The surface that this nanobody covered on XerC, a site-specific recombinase from Mycobacteriales, was made of strands, helices and loops, with greasy side chains lying among polar and charged ones. All structures and binding changes described here came from computation, and none was measured in an experiment.

Target sequence: MTASPAISDADRIAAAQAYIDALASHDASKVPFAPGCTRVEVGLKTGFSGNHLRRSLNRGMQYRVIRSVTAPEFTIDGDTVRARFDLSTKPSLAGRRVGAHIDETFLIPADDPAGRAQIHHIRANIRPFLTR

Starting nanobody: QLQLVETGGGLVKPGGSLRLSCVVSGFTYSSYVMAWVRQAPGKELEWVSSIRSSDGSTYYEDSVKGRFTISTDNAKNTLYLQMSSLKPEDTAVYYCARGPDEGWPLFEGHWGQGTQVTVSS

A model of the two together, with the target as the first chain:
Amino acid sequence: MTASPAISDADRIAAAQAYIDALASHDASKVPFAPGCTRVEVGLKTGFSGNHLRRSLNRGMQYRVIRSVTAPEFTIDGDTVRARFDLSTKPSLAGRRVGAHIDETFLIPADDPAGRAQIHHIRANIRPFLTR
Amino acid sequence: QLQLVETGGGLVKPGGSLRLSCVVSGFTYSSYVMAWVRQAPGKELEWVSSIRSSDGSTYYEDSVKGRFTISTDNAKNTLYLQMSSLKPEDTAVYYCARGPDEGWPLFEGHWGQGTQVTVSS
């Protein structure tokens, strides 16, 4: 009875970091989405598969307004990696810039059958704010 | 250019009702999400409600659930927020946003000047 080696916390954090990097770079080629990965943002399902999420990050105009993301603070609880970070966007109408406080969880099991860290579900709480 | 204009705000007593409108002009997605967000004095923006055009799904922040109703009239390119049982804590400037249905629409960067709702005796 030999189980696959558990996937390290560092590898699971790296998977979540790859997603966060793609928000700003618009290159999701390295994001380890599971094929059935889903995403919910503020109660709204916005991601329907790994392929859909990759296309969305690569081509979505909503990500092109992101100027920067801050270094995330990660915590781990069971199969979940939680990230807290801020993003900023380009100025909107009337010169006010929208930022957001992001509190995001990633379902990344340590016992994934693929033997590597994969993202199965993303839940984002997004609290927008205005800057000067 | 995509433009969003919010109207329908005003002064109302607690327990009263208002209907907010958001008229959208310019570019229109074939499938979209619309959202209402609000900002109370001295507070950050707070998401209130969203609606997805493709399946009619609606979502509400817990404190407004059962009191507010989001809807659209696609023929008029108009989003509505029917507010009832209004409370002083609903006092805020209300903004609308539109974006594609695959992401959070506030990040598309377009929302109007807002409409003030004041709930006071």
């Amino acid at each position: 009875m030999t189980a696959s080696p558990a996937i390290s916390d560092a590898d699971r954090i790296a998977a979540a970091q790859a997603y966060i990097d793609a928000l700003a770079s618009h290159d999701a080629s390295k994001v380890p989405f599971a094929p059935g990965c889903t995403r919910v943002e503020v109660g709204l399902k916005t991601g329907f598969s790994g392929n859909h999420l990759r296309r969305s990050l690569n081509r979505g105009m909503q990500y092109r307004v992101i100027r920067s993301v801050t270094a995330p603070e990660f915590t781990i609880d069971g199969d979940t990696v939680r990230a807290r970070f801020d993003l900023s966007t380009k100025p909107s109408l009337a010169g006010r810039r929208v930022g957001a406080h992001i509190d995001e969880t990633f379902l990344i099991p340590a016992d994934d059958p693929a033997g590597r860290a994969q993202i199965h579900h993303i839940r984002a709480n997004i609290r927008p704010f205005l800057t000067r | 250019q995509l433009q969003l204009v919010e109207t329908g705000g005003g002064l109302v007593k607690p327990g009263g009702s208002l209907r907010l409108s958001c008229v959208v002009s310019g570019f229109t997605y074939s499938s979209y999400v619309m959202a209402w967000v609000r900002q109370a004095p001295g507070k950050e923006l707070e998401w209130v409600s969203s609606i997805r055009s493709s399946d009619g799904s609606t979502y509400y922040e817990d404190s407004v659930k059962g009191r507010f109703t989001i809807s659209t009239d696609n023929a008029k390119n108009t989003l509505y927020l029917q507010m009832s049982s209004l409370k002083p804590e609903d006092t805020a400037v209300y903004y609308c946003a539109r974006g594609p249905d695959e992401g959070w629409p506030l990040f598309e960067g377009h929302w109007g000047q807002g409409t003030q709702v004041t709930v006071s005796s």

At the start, the nanobody's CDR2 lay against target L44, while its CDR3 and framework reached a hydrophobic area that included target L87, I126 and P128. Each design was made from the template, meaning the best design up to that point.

## Design 1: F107I

With F107I in CDR3, computed binding went down. The phenylalanine had rested against target L87, T89, A100 and I126. The variant could not be placed reliably, so a poorer fit of the smaller side chain was only a possible explanation.

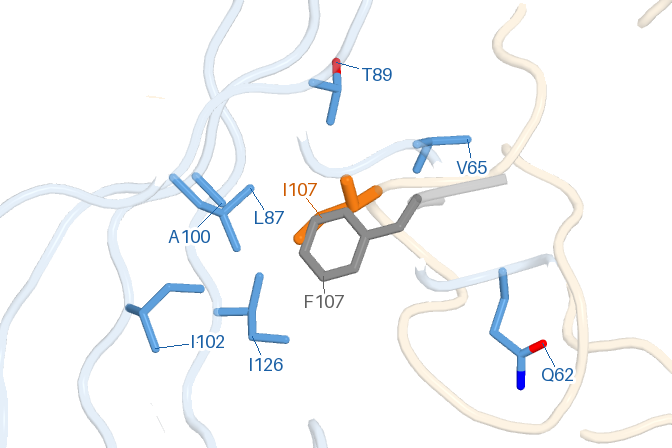
F107I, with the old side chain in gray, the new one in orange, and target residues including L87, T89 and I126 in blue. Each close-up shows one of several predicted models, with close polar atoms joined by dashes; the description keeps to bonds found in a majority of the models.

## Design 2: R52K

The CDR2 substitution R52K was inferior by the score. Arginine had touched target L44 and hydrogen-bonded to the backbone of target K45. Lysine keeps the charge but has less reach and fewer hydrogen-bond donors, which may have mattered, although there was no dependable structure to check.

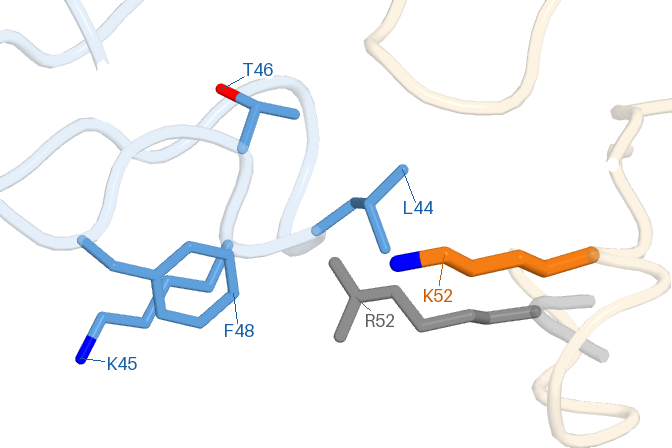
R52K beside target L44, K45, T46 and F48.

## Design 3: F107R

F107R made the modelled interaction much weaker, and the starting nanobody remained the template. The new contacts were uncertain, but putting a charge where phenylalanine had met target L87 and I126 was probably costly.

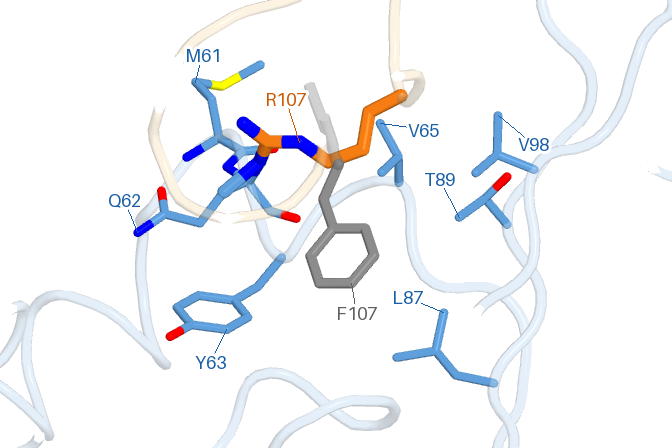
F107R with target Q62, V65, L87 and T89.

## Design 4: W104A+P105I+E108F

Computed binding went up with W104A+P105I+E108F, which became the template. In CDR3, W104 had leaned on target V42 and I126, whereas A104 met target Q62. I105 reached target L44, where proline had had no steady partner. F108 gave up glutamate's hydrogen bond to the target Q62 backbone and only grazed target P91.

The nanobody also shifted: its P100 and E102 engaged target M61, E102 left target R39, and L106 moved from target P128 to I126. No single substitution could be credited from this design.

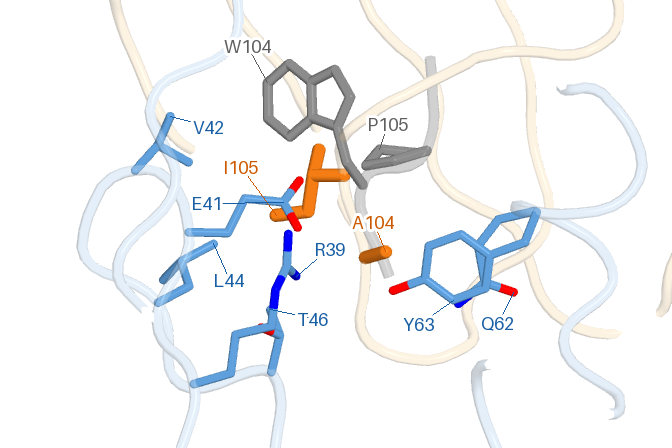
W104A and P105I among target E41, V42, L44 and Q62.

## Design 5: F107I

On the new template, F107I was superior by the score and was kept. Phenylalanine had by now been lying against target V65, I66, L87, I102 and I126, and isoleucine retained I66, L87 and I126. Binder I105 gained contact with target E41, while A104 lost target Q62. The shifted pose may have suited a compact hydrophobic residue, which would explain why the same substitution had the opposite effect in design 1.

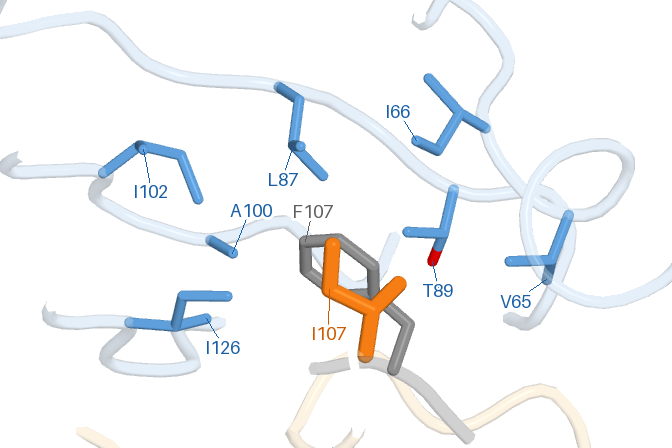
F107I among target V65, I66, L87 and I126.

## Design 6: P100Y

The modelled interaction got stronger with P100Y, which was carried forward. Proline at this CDR3 position had touched target Q62, and tyrosine covered both M61 and Q62. Aromatic rings pair well with methionine, a plausible source of the gain.

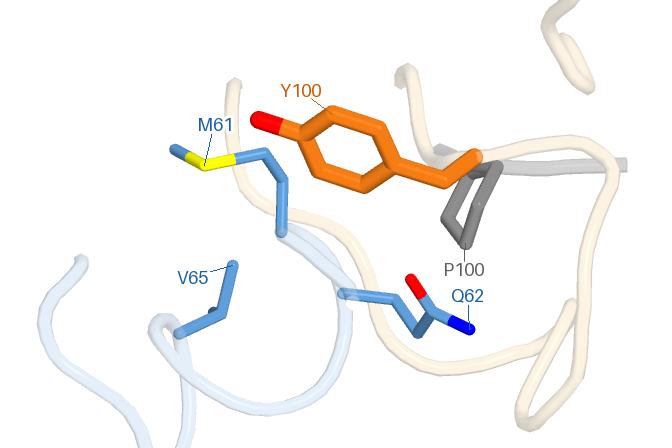
P100Y next to target M61, Q62 and V65.

## Design 7: Y59F+G103N+A104N+F108W

Y59F+G103N+A104N+F108W sent computed binding sharply down. In the template, Y59 of CDR2 lay on target L44, and A104 touched target Y63 while bonding through its backbone to target E41. G103 and F108 made only glancing contacts. Enlarging the CDR3 residues may have crowded the loop, but without a trustworthy pose the cause stayed unresolved.

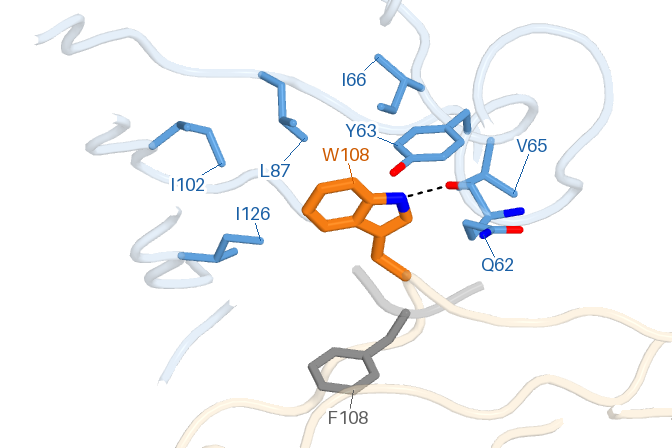
F108W with target Q62, Y63, V65 and I66.

## Design 8: Y100N+G103T+I105H+G109W

The combination Y100N+G103T+I105H+G109W was far inferior by the score. N100 lost tyrosine's close fit against target M61 and Q62, and T103, like glycine, only brushed the surface. H105 left target E41 and L44 for L23, R39, L57 and a hydrogen bond to Y19, while W109 landed on target L44. The nanobody had moved, and its new contacts apparently did not repay those it lost.

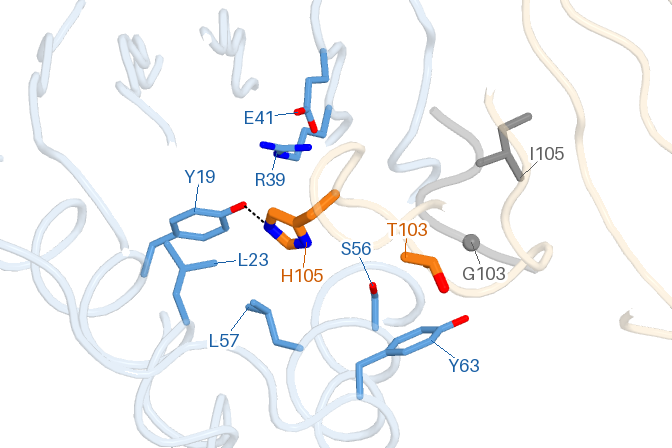
I105H and G103T near target Y19, L23, R39 and S56, with the old binder laid onto the new pose.

## Design 9: G109L

G109L strengthened the modelled interaction and entered the template. Glycine had skimmed target V65 and P91, whereas leucine settled against the helical target residues M61 and Q62, probably burying more surface. Elsewhere, binder W47 met target V42, R52 bonded to the target K45 backbone and E102 reached target H52, although I107 lost target V65 and L87.

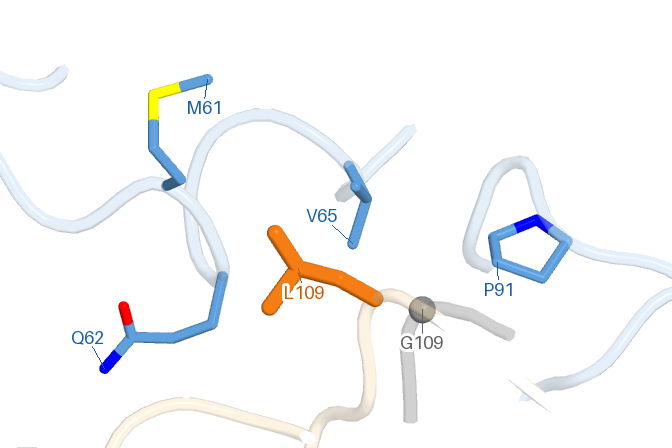
G109L beside target M61, Q62, V65 and P91.

## Design 10: S57K+G99T+D101E+E102D

With S57K+G99T+D101E+E102D, computed binding rose, and the whole set was kept. K57 and E101, like their predecessors, had no lasting contact, and T99 just reached target Q62. D102 preserved glutamate's hydrogen bonds to target H52 and Q62 and added one to S56. Binder Y100 traded packing against target Q62 for a backbone hydrogen bond, while G103 lost bonds to target R39 and T46. The shorter acid may have fitted this polar spot better, but it was never tested alone.

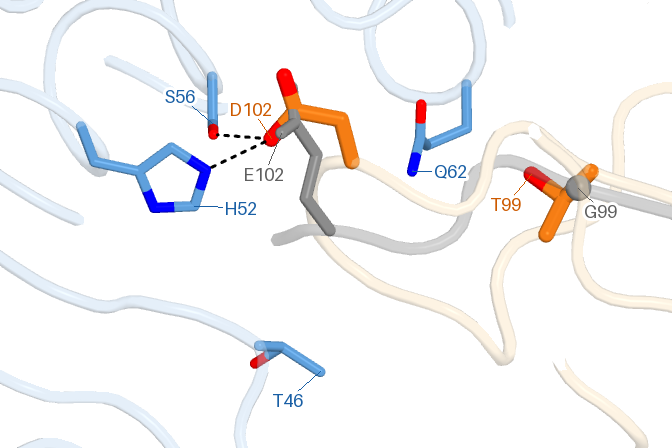
E102D and G99T with target T46, H52, S56 and Q62.

## Design 11: T99S+Y100R+D102H+A104S

The modelled interaction became far weaker with T99S+Y100R+D102H+A104S. Position 99 stayed marginal, but R100 only grazed target M61, where tyrosine had sat firmly. H102 touched target H52 without aspartate's hydrogen bonds to H52 and S56, and S104 left target Y63 while bonding to R39. Any of these changes could have contributed.

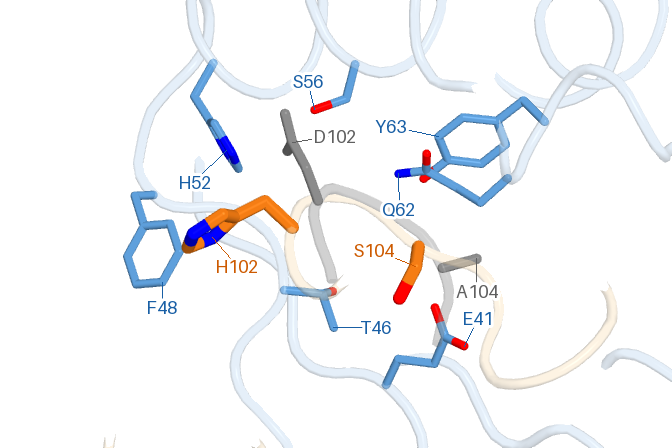
A104S and D102H near target H52, S56, Q62 and Y63.

## Design 12: A104L

A104L proved inferior by the score. Alanine had nestled against target Y63, with backbone hydrogen bonds to target Q62 and Y63. Leucine kept the Y63 packing and reached target L23 and I66, but those bonds disappeared. The extra hydrophobic contact seemed a poor exchange for a closely held backbone.

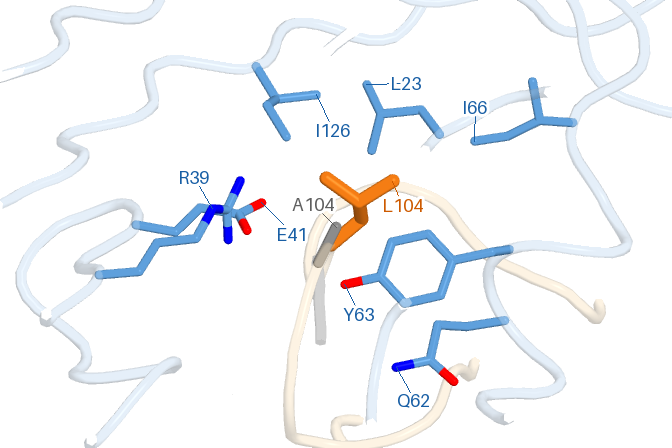
A104L among target L23, Q62, Y63 and I66.

## Design 13: A104I

Computed binding fell with A104I. Isoleucine contacted target Q62, Y63 and I126 and kept the backbone bond to Y63, but not the one to Q62. As with leucine, binder Y100 lost its hydrogen bond to target Q62 and I107 lost contact with it, suggesting that bulk here displaced the surrounding loop.

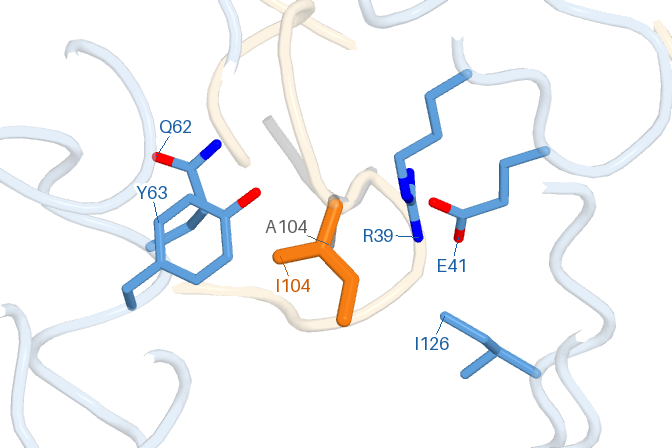
A104I among target Q62, Y63 and I126.

## Design 14: R52E+T99H+D102S

By the score, R52E+T99H+D102S was greatly inferior. It reversed the charge of the arginine beside target L44 and K45, enlarged a residue near target Q62, and removed the carboxylate that had bonded to target H52 and S56. No reliable arrangement emerged to help separate these effects.

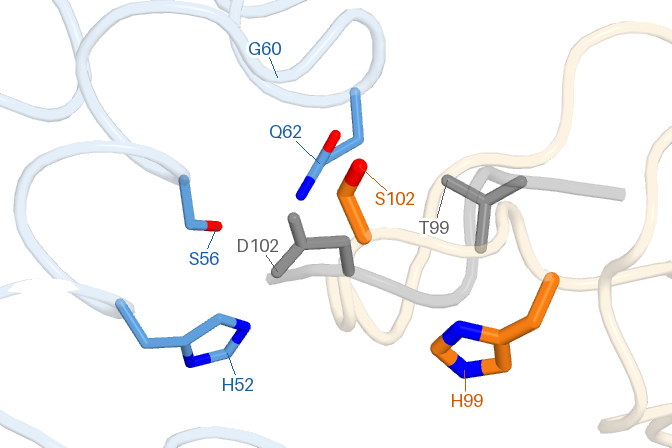
D102S and T99H with target H52, S56, G60 and Q62.

## Design 15: I105P

Restoring the original proline through I105P weakened the modelled interaction greatly. Isoleucine had lain across target strand residues E41, L44 and T46, with a backbone hydrogen bond to E41. Proline still touched E41 and T46 but lost L44 and the bond, consistent with its shorter reach and missing amide hydrogen.

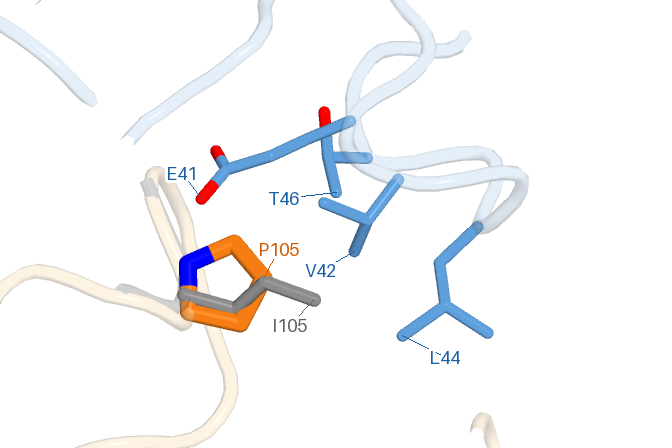
I105P beside target E41, V42, L44 and T46.

## The resulting nanobody

Design 10 was the best overall, with computed binding far above that of the start. It carried S57K+G99T+P100Y+D101E+E102D+W104A+P105I+F107I+E108F+G109L.

Final sequence: QLQLVETGGGLVKPGGSLRLSCVVSGFTYSSYVMAWVRQAPGKELEWVSSIRSSDGKTYYEDSVKGRFTISTDNAKNTLYLQMSSLKPEDTAVYYCARTYEDGAILIFLHWGQGTQVTVSS

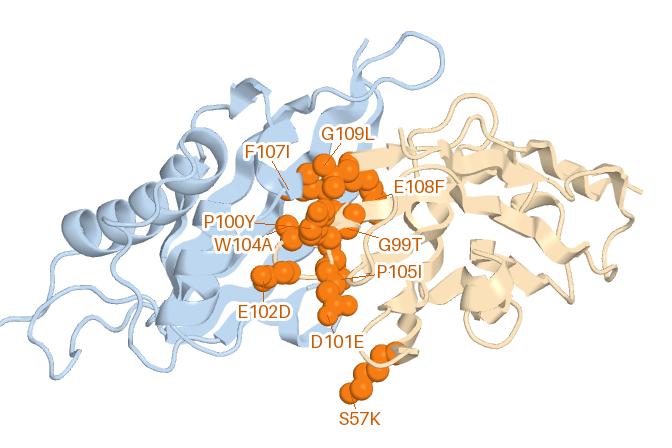
The final complex, with the target in pale blue, the binder in pale orange and side chains that differ from the start as orange spheres.

## What the predictions favored

The predictions favored a CDR3 that bridged the target's helices and strands. On the helical side, this meant aromatic Y100 and aliphatic L109 against target M61 and Q62, a short acid at binder position 102 for target H52 and S56, and a small A104 against target Y63. On the strands, it meant hydrophobic I105, L106 and I107 covering target L44 and I126, with backbone hydrogen bonds to target E41. Binder R52 and Y59 also held target L44, while framework L45, Y95 and W111 covered the greasy patch around target L93.

The predictions disfavored lysine at binder position 52, bulky side chains at 104, proline at 105 and, in the starting pose, arginine at 107. Isoleucine at 107 was preferred only after its neighbors and the pose had changed, so a rejected substitution could be worth retrying on a new template.